# Nanobody substitutions against ribosomal protein uL18

The target is large ribosomal subunit protein uL18: MSISDKQRLRTARARRTRARMHGTAACPRLSVFRSAKHFSAQLIDDDAGRTLAAVSDKGIQAESPTAAAQQLGVLMASQAKNIKVDCVVFDRGAYAYHGRVKAFADGARSGGLIF

The starting nanobody, numbered sequentially rather than by an antibody scheme: EVKLVESGGGLVQPGGSLRLSCAASGFTVSKSIMAWYRQTPGKQRDLVADIIISGDTRYGDSVKGRFTISRDNTKNTVYLQMNSLKPEDTAVYYCTAQYQRNPDSFVPARSWGQGTQVTVSS

In silico complex, binder last:
């Protein structure tokens, strides 16, 4: 294997590793999805390939989209406590960490999730 | 700086008991997930027990009913009471913690102790 090939392989591995955070049953991946009208999140055990909990802002009444996202963060933390999960790896995907994404994370931390 | 210091390991006969301690500094045990893992040479670390922030506990199947994890938040210390010890419990026991590193982190910090040897000789 040439030096150029080894560099390509290392770059490909790094890209695959950074494509998504990895969650376990003990510390699941808290993955968010944001559209223009809706915000949702899941707790994912990547080892088992299973969603442990999921929440969405459909039916949440709040003063603003950011307020709804913050309430959703608190709800996610409550769901996590029900399944005895206090720790997550926060996966904001490709979204910038502001607005609804940051509000959701702030809500989740205020509800007791560690990340 | 974060430190986890295990103690209480040693040599014990089958059926005996040991109490392991894990003294923590640099973070707050009551705001953390604390766990004990053990490892035999050439194998991966196996979960022995953990205690989450609420105080709820979990145990590996091979130690249920014999081991008890607990914490003393005033001493910032976690314990593993090990009763009815068997030769297969022989391993290095590691204390580990997961905690919030800073206000804007996306991944909890994880720290490991150096380990304490437990040997159960027949």
């Amino acid at each position: 294997m040439s030096i150029s090939d080894k560099q390509r392989l290392r770059t490909a591995r790094a890209r695959r590793t950074r494509a998504r955070m990895h969650g376990t049953a003990a510390c699941p991946r808290l993955s968010v999805f944001r559209s223009a009208k809706h915000f949702s999140a899941q707790l994912i055990d990547d080892d088992a390939g299973r969603t442990l909990a999921a929440v969405s802002d459909k039916g949440i009444q709040a003063e603003s989209p950011t307020a709804a996202a913050q309430q959703l963060g608190v709800l996610m933390a409550s769901q996590a406590k029900n399944i005895k999960v206090d720790c997550v790896v926060f996966d904001r995907g490709a979204y910038a960490y502001h607005g609804r994404v940051k509000a959701f994370a702030d809500g989740a931390r205020s509800g007791g999730l560690i990340f | 700086e974060v430190k986890l210091v295990e103690s209480g390991g040693g040599l014990v006969q089958p059926g005996g008991s040991l109490r392991l301690s894990c003294a923590a500094s640099g973070f707050t045990v009551s705001k953390s997930i604390m766990a004990w893992y053990r490892q035999t040479p050439g194998k991966q670390r196996d979960l022995v027990a953990d205690i989450i922030i609420s105080g709820d506990t979990r145990y590996g199947d091979s130690v249920k009913g014999r081991f008890t994890i607990s914490r003393d938040n005033t001493k910032n210390t976690v314990y593993l009471q090990m009763n009815s010890l068997k030769p297969e419990d022989t391993a290095v026991y590691y204390c580990t913690a997961q905690y919030q590193r800073n206000p804007d982190s996306f991944v909890p910090a994880r720290s490991w102790g150096q380990g304490t040897q437990v040997t159960v000789s027949s």

All structures and binding effects described here are computed, not measured.

## CDR3 and CDR2 contacts

What follows from changing the binder's glutamine 100 to methionine, aspartate 104 to leucine, serine 105 to valine and phenylalanine 106 to leucine?

The variant is expected to be a weaker binder, so the start remains the incumbent, the best design so far. Originally, Ser105 hydrogen-bonds to target Arg109 and Phe115, while Phe106 lies against target Phe90, Arg92 and Tyr97. The variant cannot be placed reliably, so disruption of these contacts is only an inference.

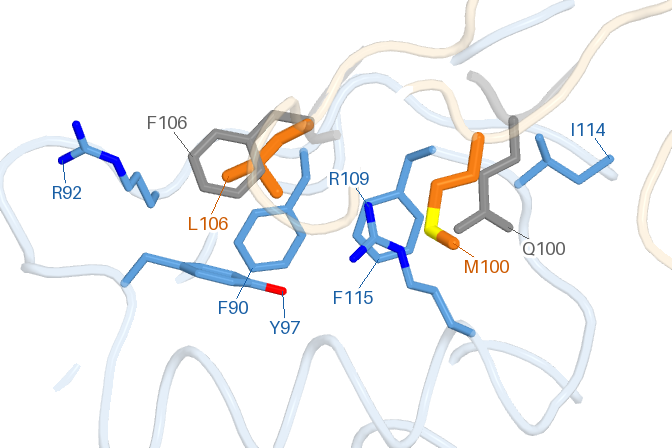
Phenylalanine 106 to leucine and glutamine 100 to methionine near target Phe90 and Arg109, with old side chains gray, new ones orange and target residues blue. The close-ups each come from a single predicted structure, whose polar contacts are dashed; the discussion ignores those that don't recur across predictions.

How does the binder fare with isoleucine 53 to proline, glutamine 100 to leucine, phenylalanine 106 to serine and valine 107 to leucine?

It is far less likely to bind, by the model, and has no dependable pose. Proline lacks an amide hydrogen and may break Ile53's backbone hydrogen bond to target Asp86, while serine cannot fill the space of the Phe106 ring.

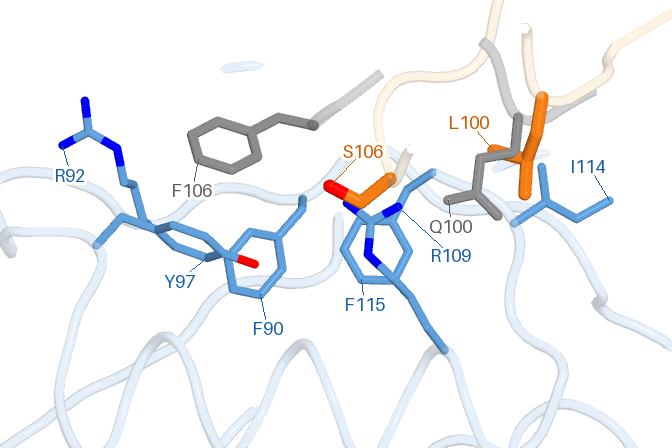
Phenylalanine 106 to serine and glutamine 100 to leucine, overlaid on the incumbent's pose near target Phe90 and Arg109.

What does isoleucine 52 to phenylalanine do alone in CDR2?

This substitution is predicted to be advantageous and joins the incumbent. Both side chains rest against target Lys84 and Asp86, so the gain plausibly comes from a broad ring covering the same surface better, including the lysine's hydrocarbon stem.

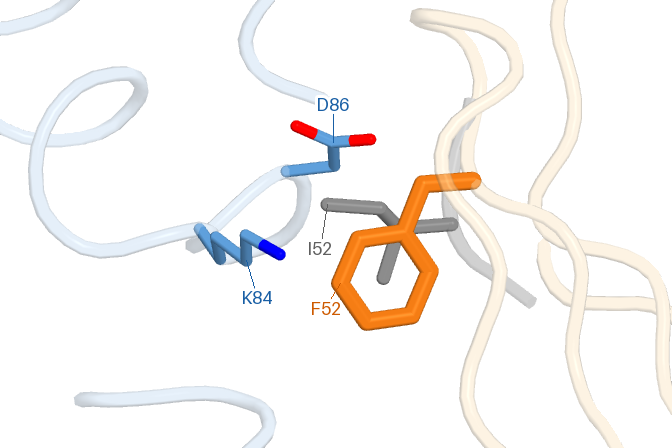
Isoleucine 52 to phenylalanine beside target Lys84 and Asp86.

What if the binder then takes phenylalanine 52 to histidine, glutamine 100 to leucine, phenylalanine 106 to glycine and valine 107 to leucine?

A much weaker binder is expected. Glycine removes the ring that meets target Phe90, Arg92 and Tyr97, and histidine offers target Lys84 a smaller, more polar face. Either could explain why no convincing complex emerges.

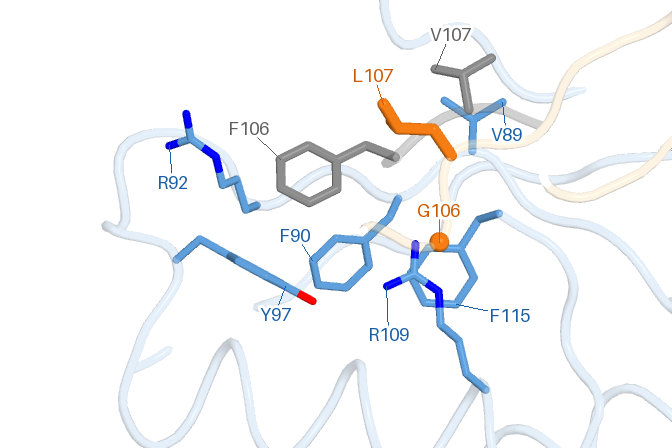
Phenylalanine 106 to glycine and valine 107 to leucine, overlaid on the incumbent's pose near target Val89 and Phe90.

## Around target Ile114, Arg109 and Phe90

What comes of the binder substitutions lysine 31 to methionine, isoleucine 53 to leucine, proline 103 to tyrosine and serine 105 to methionine?

This step is predicted to be very damaging. In the incumbent, Ile53 sits against target Ile114, and the backbones of Pro103 and Ser105 hydrogen-bond to target Arg109. Bulkier residues may distort that stretch of CDR3, though their placement is uncertain. Keeping Phe106 appears insufficient by itself.

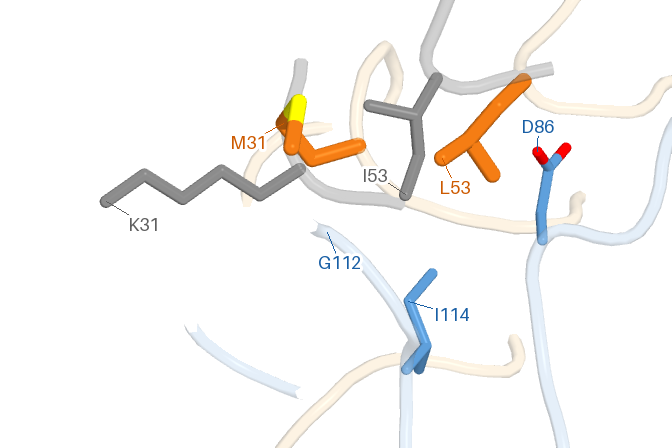
Isoleucine 53 to leucine and lysine 31 to methionine near target Asp86, Gly112 and Ile114.

How do lysine 31 to proline, isoleucine 53 to threonine, proline 103 to threonine and phenylalanine 106 to tyrosine affect the binder?

By the model, it becomes much less likely to bind, with no settled pose. Threonine offers target Ile114 less nonpolar surface than Ile53 does, and tyrosine adds a hydroxyl that the site around target Phe90 may not accommodate.

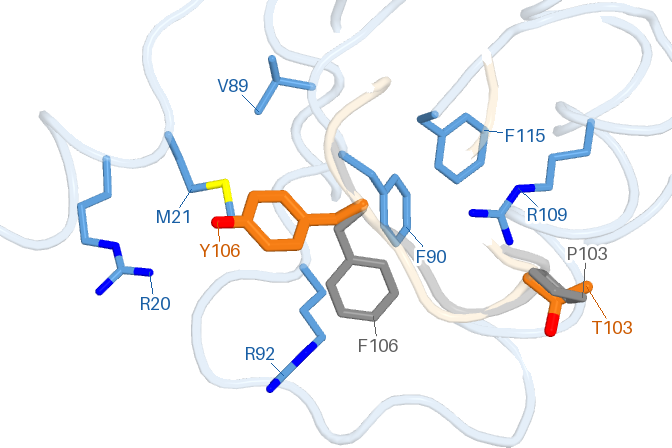
Phenylalanine 106 to tyrosine and proline 103 to threonine, overlaid on the incumbent's pose near target Phe90 and Arg109.

What about a binder combining phenylalanine 52 to leucine, tyrosine 99 to leucine, proline 103 to serine and phenylalanine 106 to tyrosine?

It is expected to be far weaker, and its position on the target is unresolved. Tyr99 only grazes target Ile114, so likelier causes are the lost ring beside target Lys84, a looser backbone near target Arg109 or the added hydroxyl at binder position 106.

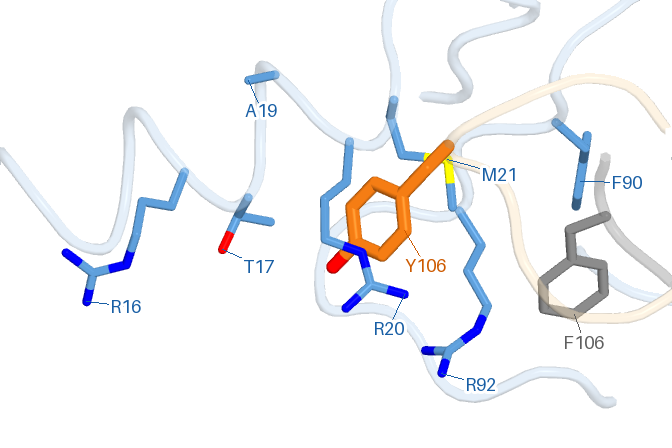
Phenylalanine 106 to tyrosine, overlaid on the incumbent's pose near target Met21, Phe90 and Arg92.

What happens with isoleucine 33 to tyrosine in CDR1 and phenylalanine 106 to glutamine in CDR3?

The pair is predicted to be damaging. Ile33 fits against target Asp86, Cys87 and Ile114, whereas Tyr33 merely brushes Asp86 and Ile114. Gln106 keeps the backbone pairing with target Phe90, adds a hydrogen bond to that backbone and reaches target Met21, but loses target Tyr97.

Elsewhere, binder Gln98 gains contact with target Cys87, and Ser105 gains a hydrogen bond to target Arg109. The additions apparently do not repay the lost nonpolar packing, though either substitution could be responsible.

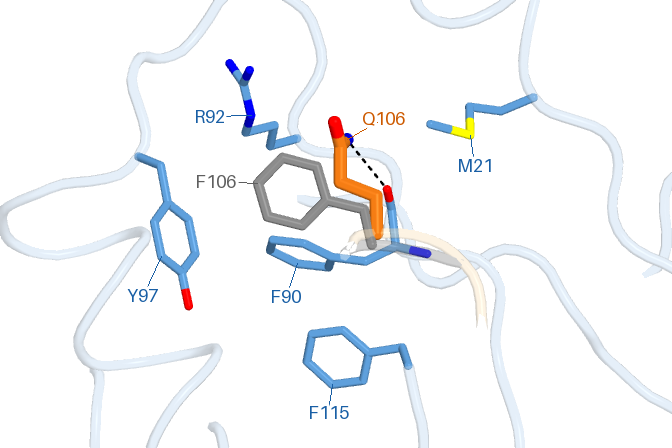
Phenylalanine 106 to glutamine among target Met21, Phe90, Arg92 and Tyr97.

## Around target Cys87 and Ile114

How does the binder respond to isoleucine 33 to glycine with glutamine 98 to threonine?

It is expected to be a stronger binder, and both substitutions carry forward. Gly33 gives up most of isoleucine's contact, but Thr98 settles against target Cys87, which Gln98 only skims in the preceding incumbent. Smaller residues may let these surfaces fit together better, although neither change is tested alone.

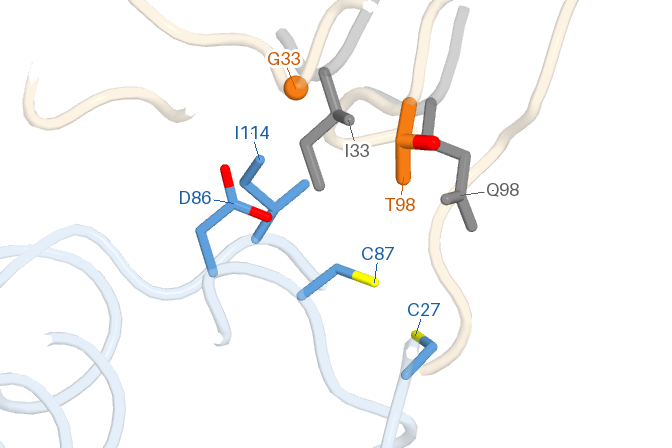
Isoleucine 33 to glycine and glutamine 98 to threonine near target Asp86, Cys87 and Ile114.

What is the effect of serine 32 to alanine in CDR1?

It is predicted to be tolerated, with about no change, and the incumbent keeps serine. Either residue makes only glancing contact with target Ile114, suggesting that the hydroxyl contributes little.

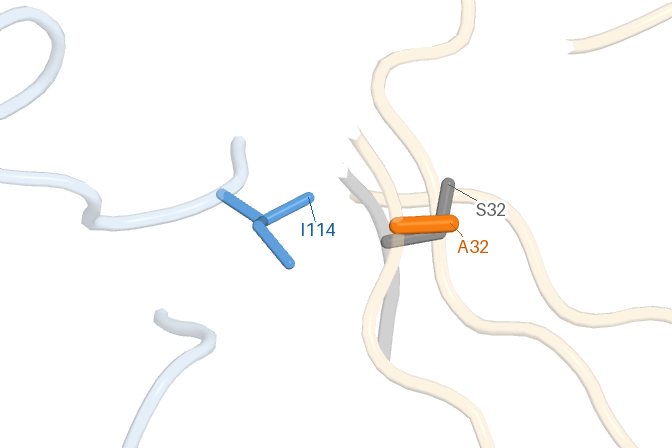
Serine 32 to alanine beside target Ile114.

Where do lysine 31 to arginine, serine 54 to glycine, asparagine 102 to aspartate and proline 108 to glutamate leave the binder?

It is far less likely to bind, by the model, and finds no clear placement. The first three positions are peripheral, but Pro108 nestles among target Cys27, Val88, Val89, Ile114 and Phe115. Putting a charge into that nonpolar patch is the most plausible cause.

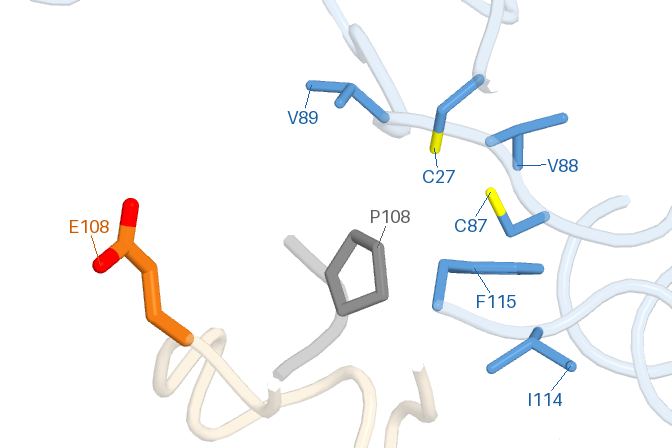
Proline 108 to glutamate, overlaid on the incumbent's pose near target Cys27, Val89 and Phe115.

## The target's Lys84 and Phe90 patches

What results from changing the binder's lysine 31 to serine, phenylalanine 52 to glutamate, threonine 98 to histidine and phenylalanine 106 to glycine?

The step is predicted to be severely damaging and yields no trustworthy pose. It removes both phenylalanine rings, puts a negative charge near target Asp86 and enlarges the residue facing target Cys87. Any of these might contribute.

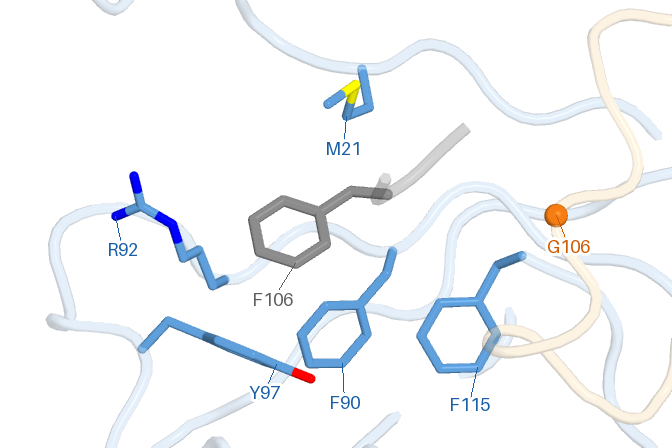
Phenylalanine 106 to glycine, overlaid on the incumbent's pose near target Phe90, Arg92 and Tyr97.

And if the binder takes only phenylalanine 52 to glutamate and phenylalanine 106 to glycine?

A far weaker binder is again expected, with no defined pose, so this pair suffices without the changes at 31 and 98. Lost packing against target Lys84 and Phe90 probably matters, perhaps alongside repulsion from target Asp86.

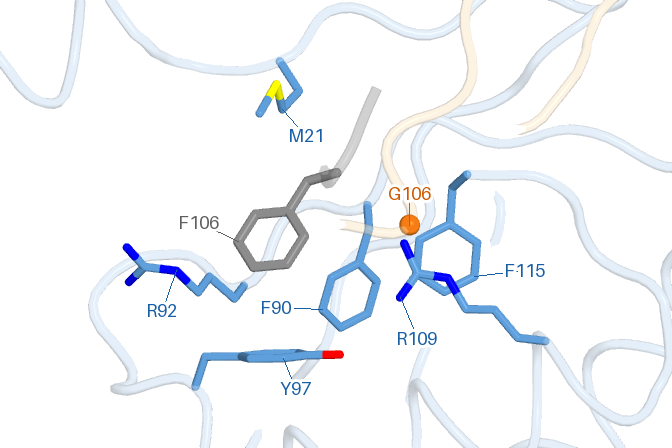
Phenylalanine 106 to glycine, overlaid on the incumbent's pose near target Met21, Phe90 and Arg109.

What do serine 32 to alanine, arginine 58 to asparagine, aspartate 104 to phenylalanine and valine 107 to alanine do to the binder?

They make it more likely to bind, by the model, and all four enter the incumbent. Arg58 has no lasting contact, whereas Asn58 meets target Lys84, possibly because like charges no longer repel. Val107 lies against target Met21, while the smaller Ala107 lies against target Val89.

Position 32 still just brushes target Ile114, and neither residue at 104 holds a contact, so contacts explain little there. Binder Gln100 gains a hydrogen bond to target Arg109 as Pro103 loses its own, and Pro108 leaves target Val88. No single substitution can take the credit.

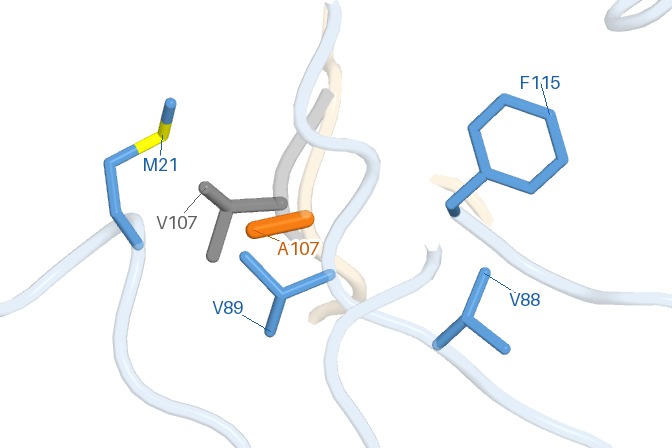
Valine 107 to alanine near target Met21, Val88, Val89 and Phe115.

How does a binder with glycine 33 to serine, phenylalanine 52 to methionine, aspartate 56 to glutamate and glutamine 100 to tyrosine compare?

It is expected to be much weaker and cannot be positioned with confidence. The incumbent's Phe52 now spans target Lys81, Lys84, Val85 and Asp86, and Asp56 forms a salt bridge with Lys81. Flexible methionine and longer glutamate may fit less well, while tyrosine may forfeit Gln100's bond to target Arg109.

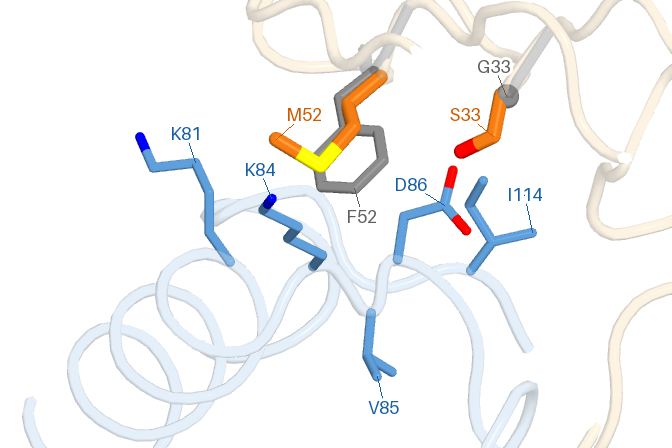
Phenylalanine 52 to methionine and glycine 33 to serine, overlaid on the incumbent's pose near target Lys81, Lys84 and Asp86.

What follows from the binder substitutions phenylalanine 52 to glutamate, asparagine 58 to aspartate, phenylalanine 106 to glycine and alanine 107 to valine?

They are predicted to be highly damaging, leaving the pose undetermined. Acids at 52 and 58 might seem suited to target Lys84, but any attraction apparently fails to offset losing both rings.

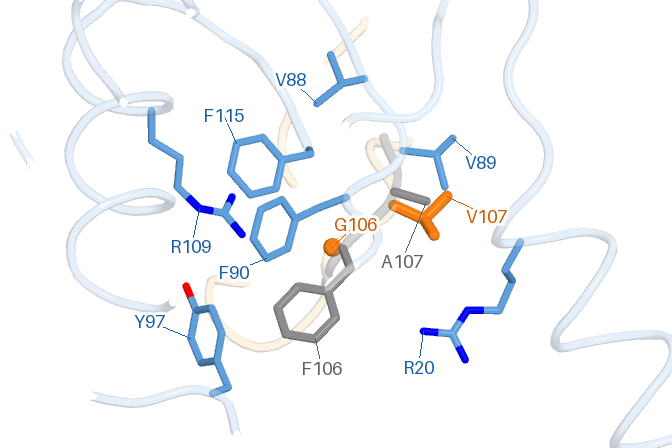
Phenylalanine 106 to glycine and alanine 107 to valine, overlaid on the incumbent's pose near target Val89 and Phe90.

What if the binder takes asparagine 58 to aspartate, glutamine 100 to arginine, phenylalanine 106 to glycine and alanine 107 to proline?

By the model, binding is far less likely, even with Phe52 intact. Besides the missing ring at 106, Arg100 could repel target Arg109, and Pro107 could strain the neighboring backbone pairing with target Phe90. Without a credible pose, these remain inferences.

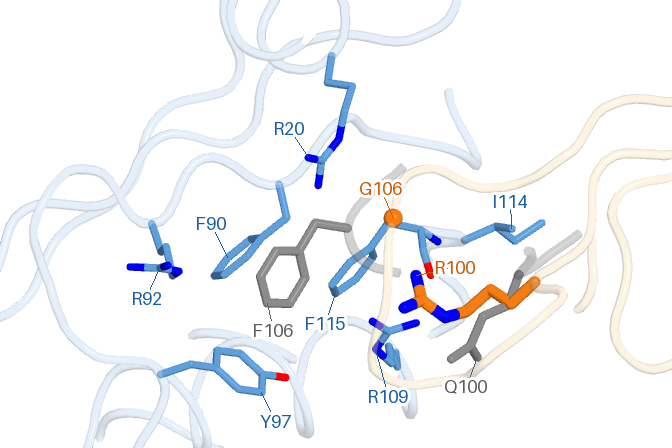
Phenylalanine 106 to glycine and glutamine 100 to arginine, overlaid on the incumbent's pose near target Phe90 and Arg109.

## The whole interface

The best design overall carries Ala32, Gly33, Phe52, Asn58, Thr98, Phe104 and Ala107. It has a confidently modelled interface and is expected to be a far stronger binder than the start.

Its sequence is: EVKLVESGGGLVQPGGSLRLSCAASGFTVSKAGMAWYRQTPGKQRDLVADIFISGDTNYGDSVKGRFTISRDNTKNTVYLQMNSLKPEDTAVYYCTATYQRNPFSFAPARSWGQGTQVTVSS

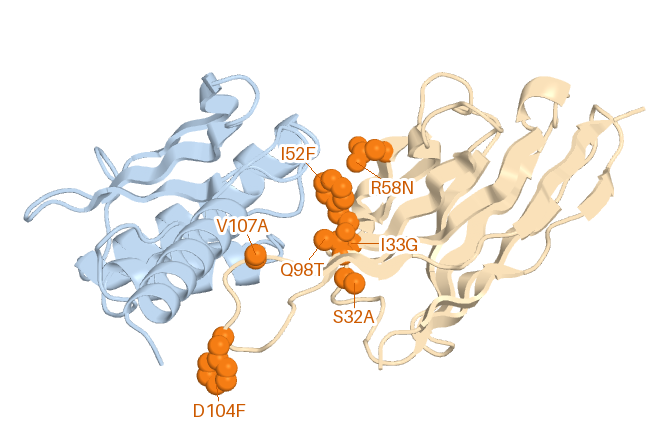
The whole complex, with the target pale blue, the binder pale orange and side chains that differ from the start as orange spheres.

In CDR2, the predictions favor an aromatic Phe52 across target Lys81, Lys84, Val85 and Asp86, the only gain traced to a single substitution. Around it, acidic Asp56 pairs with target Lys81, neutral Asn58 meets target Lys84, and nonpolar Ile53 covers target Gly112 and Ile114.

In CDR3, they favor Phe106 against target Phe90, Arg92 and Tyr97, with its backbone bonded to Phe90. Every variant replacing it is predicted to be weaker, although it is never changed alone. Polar Gln100 and Ser105 supply hydrogen bonds to target Arg109. Compact Thr98, Ala107 and Pro108 fit the target surface around Cys87, Val89 and Phe115, accompanied by Gly33 in CDR1.

The predictions disfavor combinations that replace either key phenylalanine, put a charge at binder position 108 or add bulk at 103 and 105.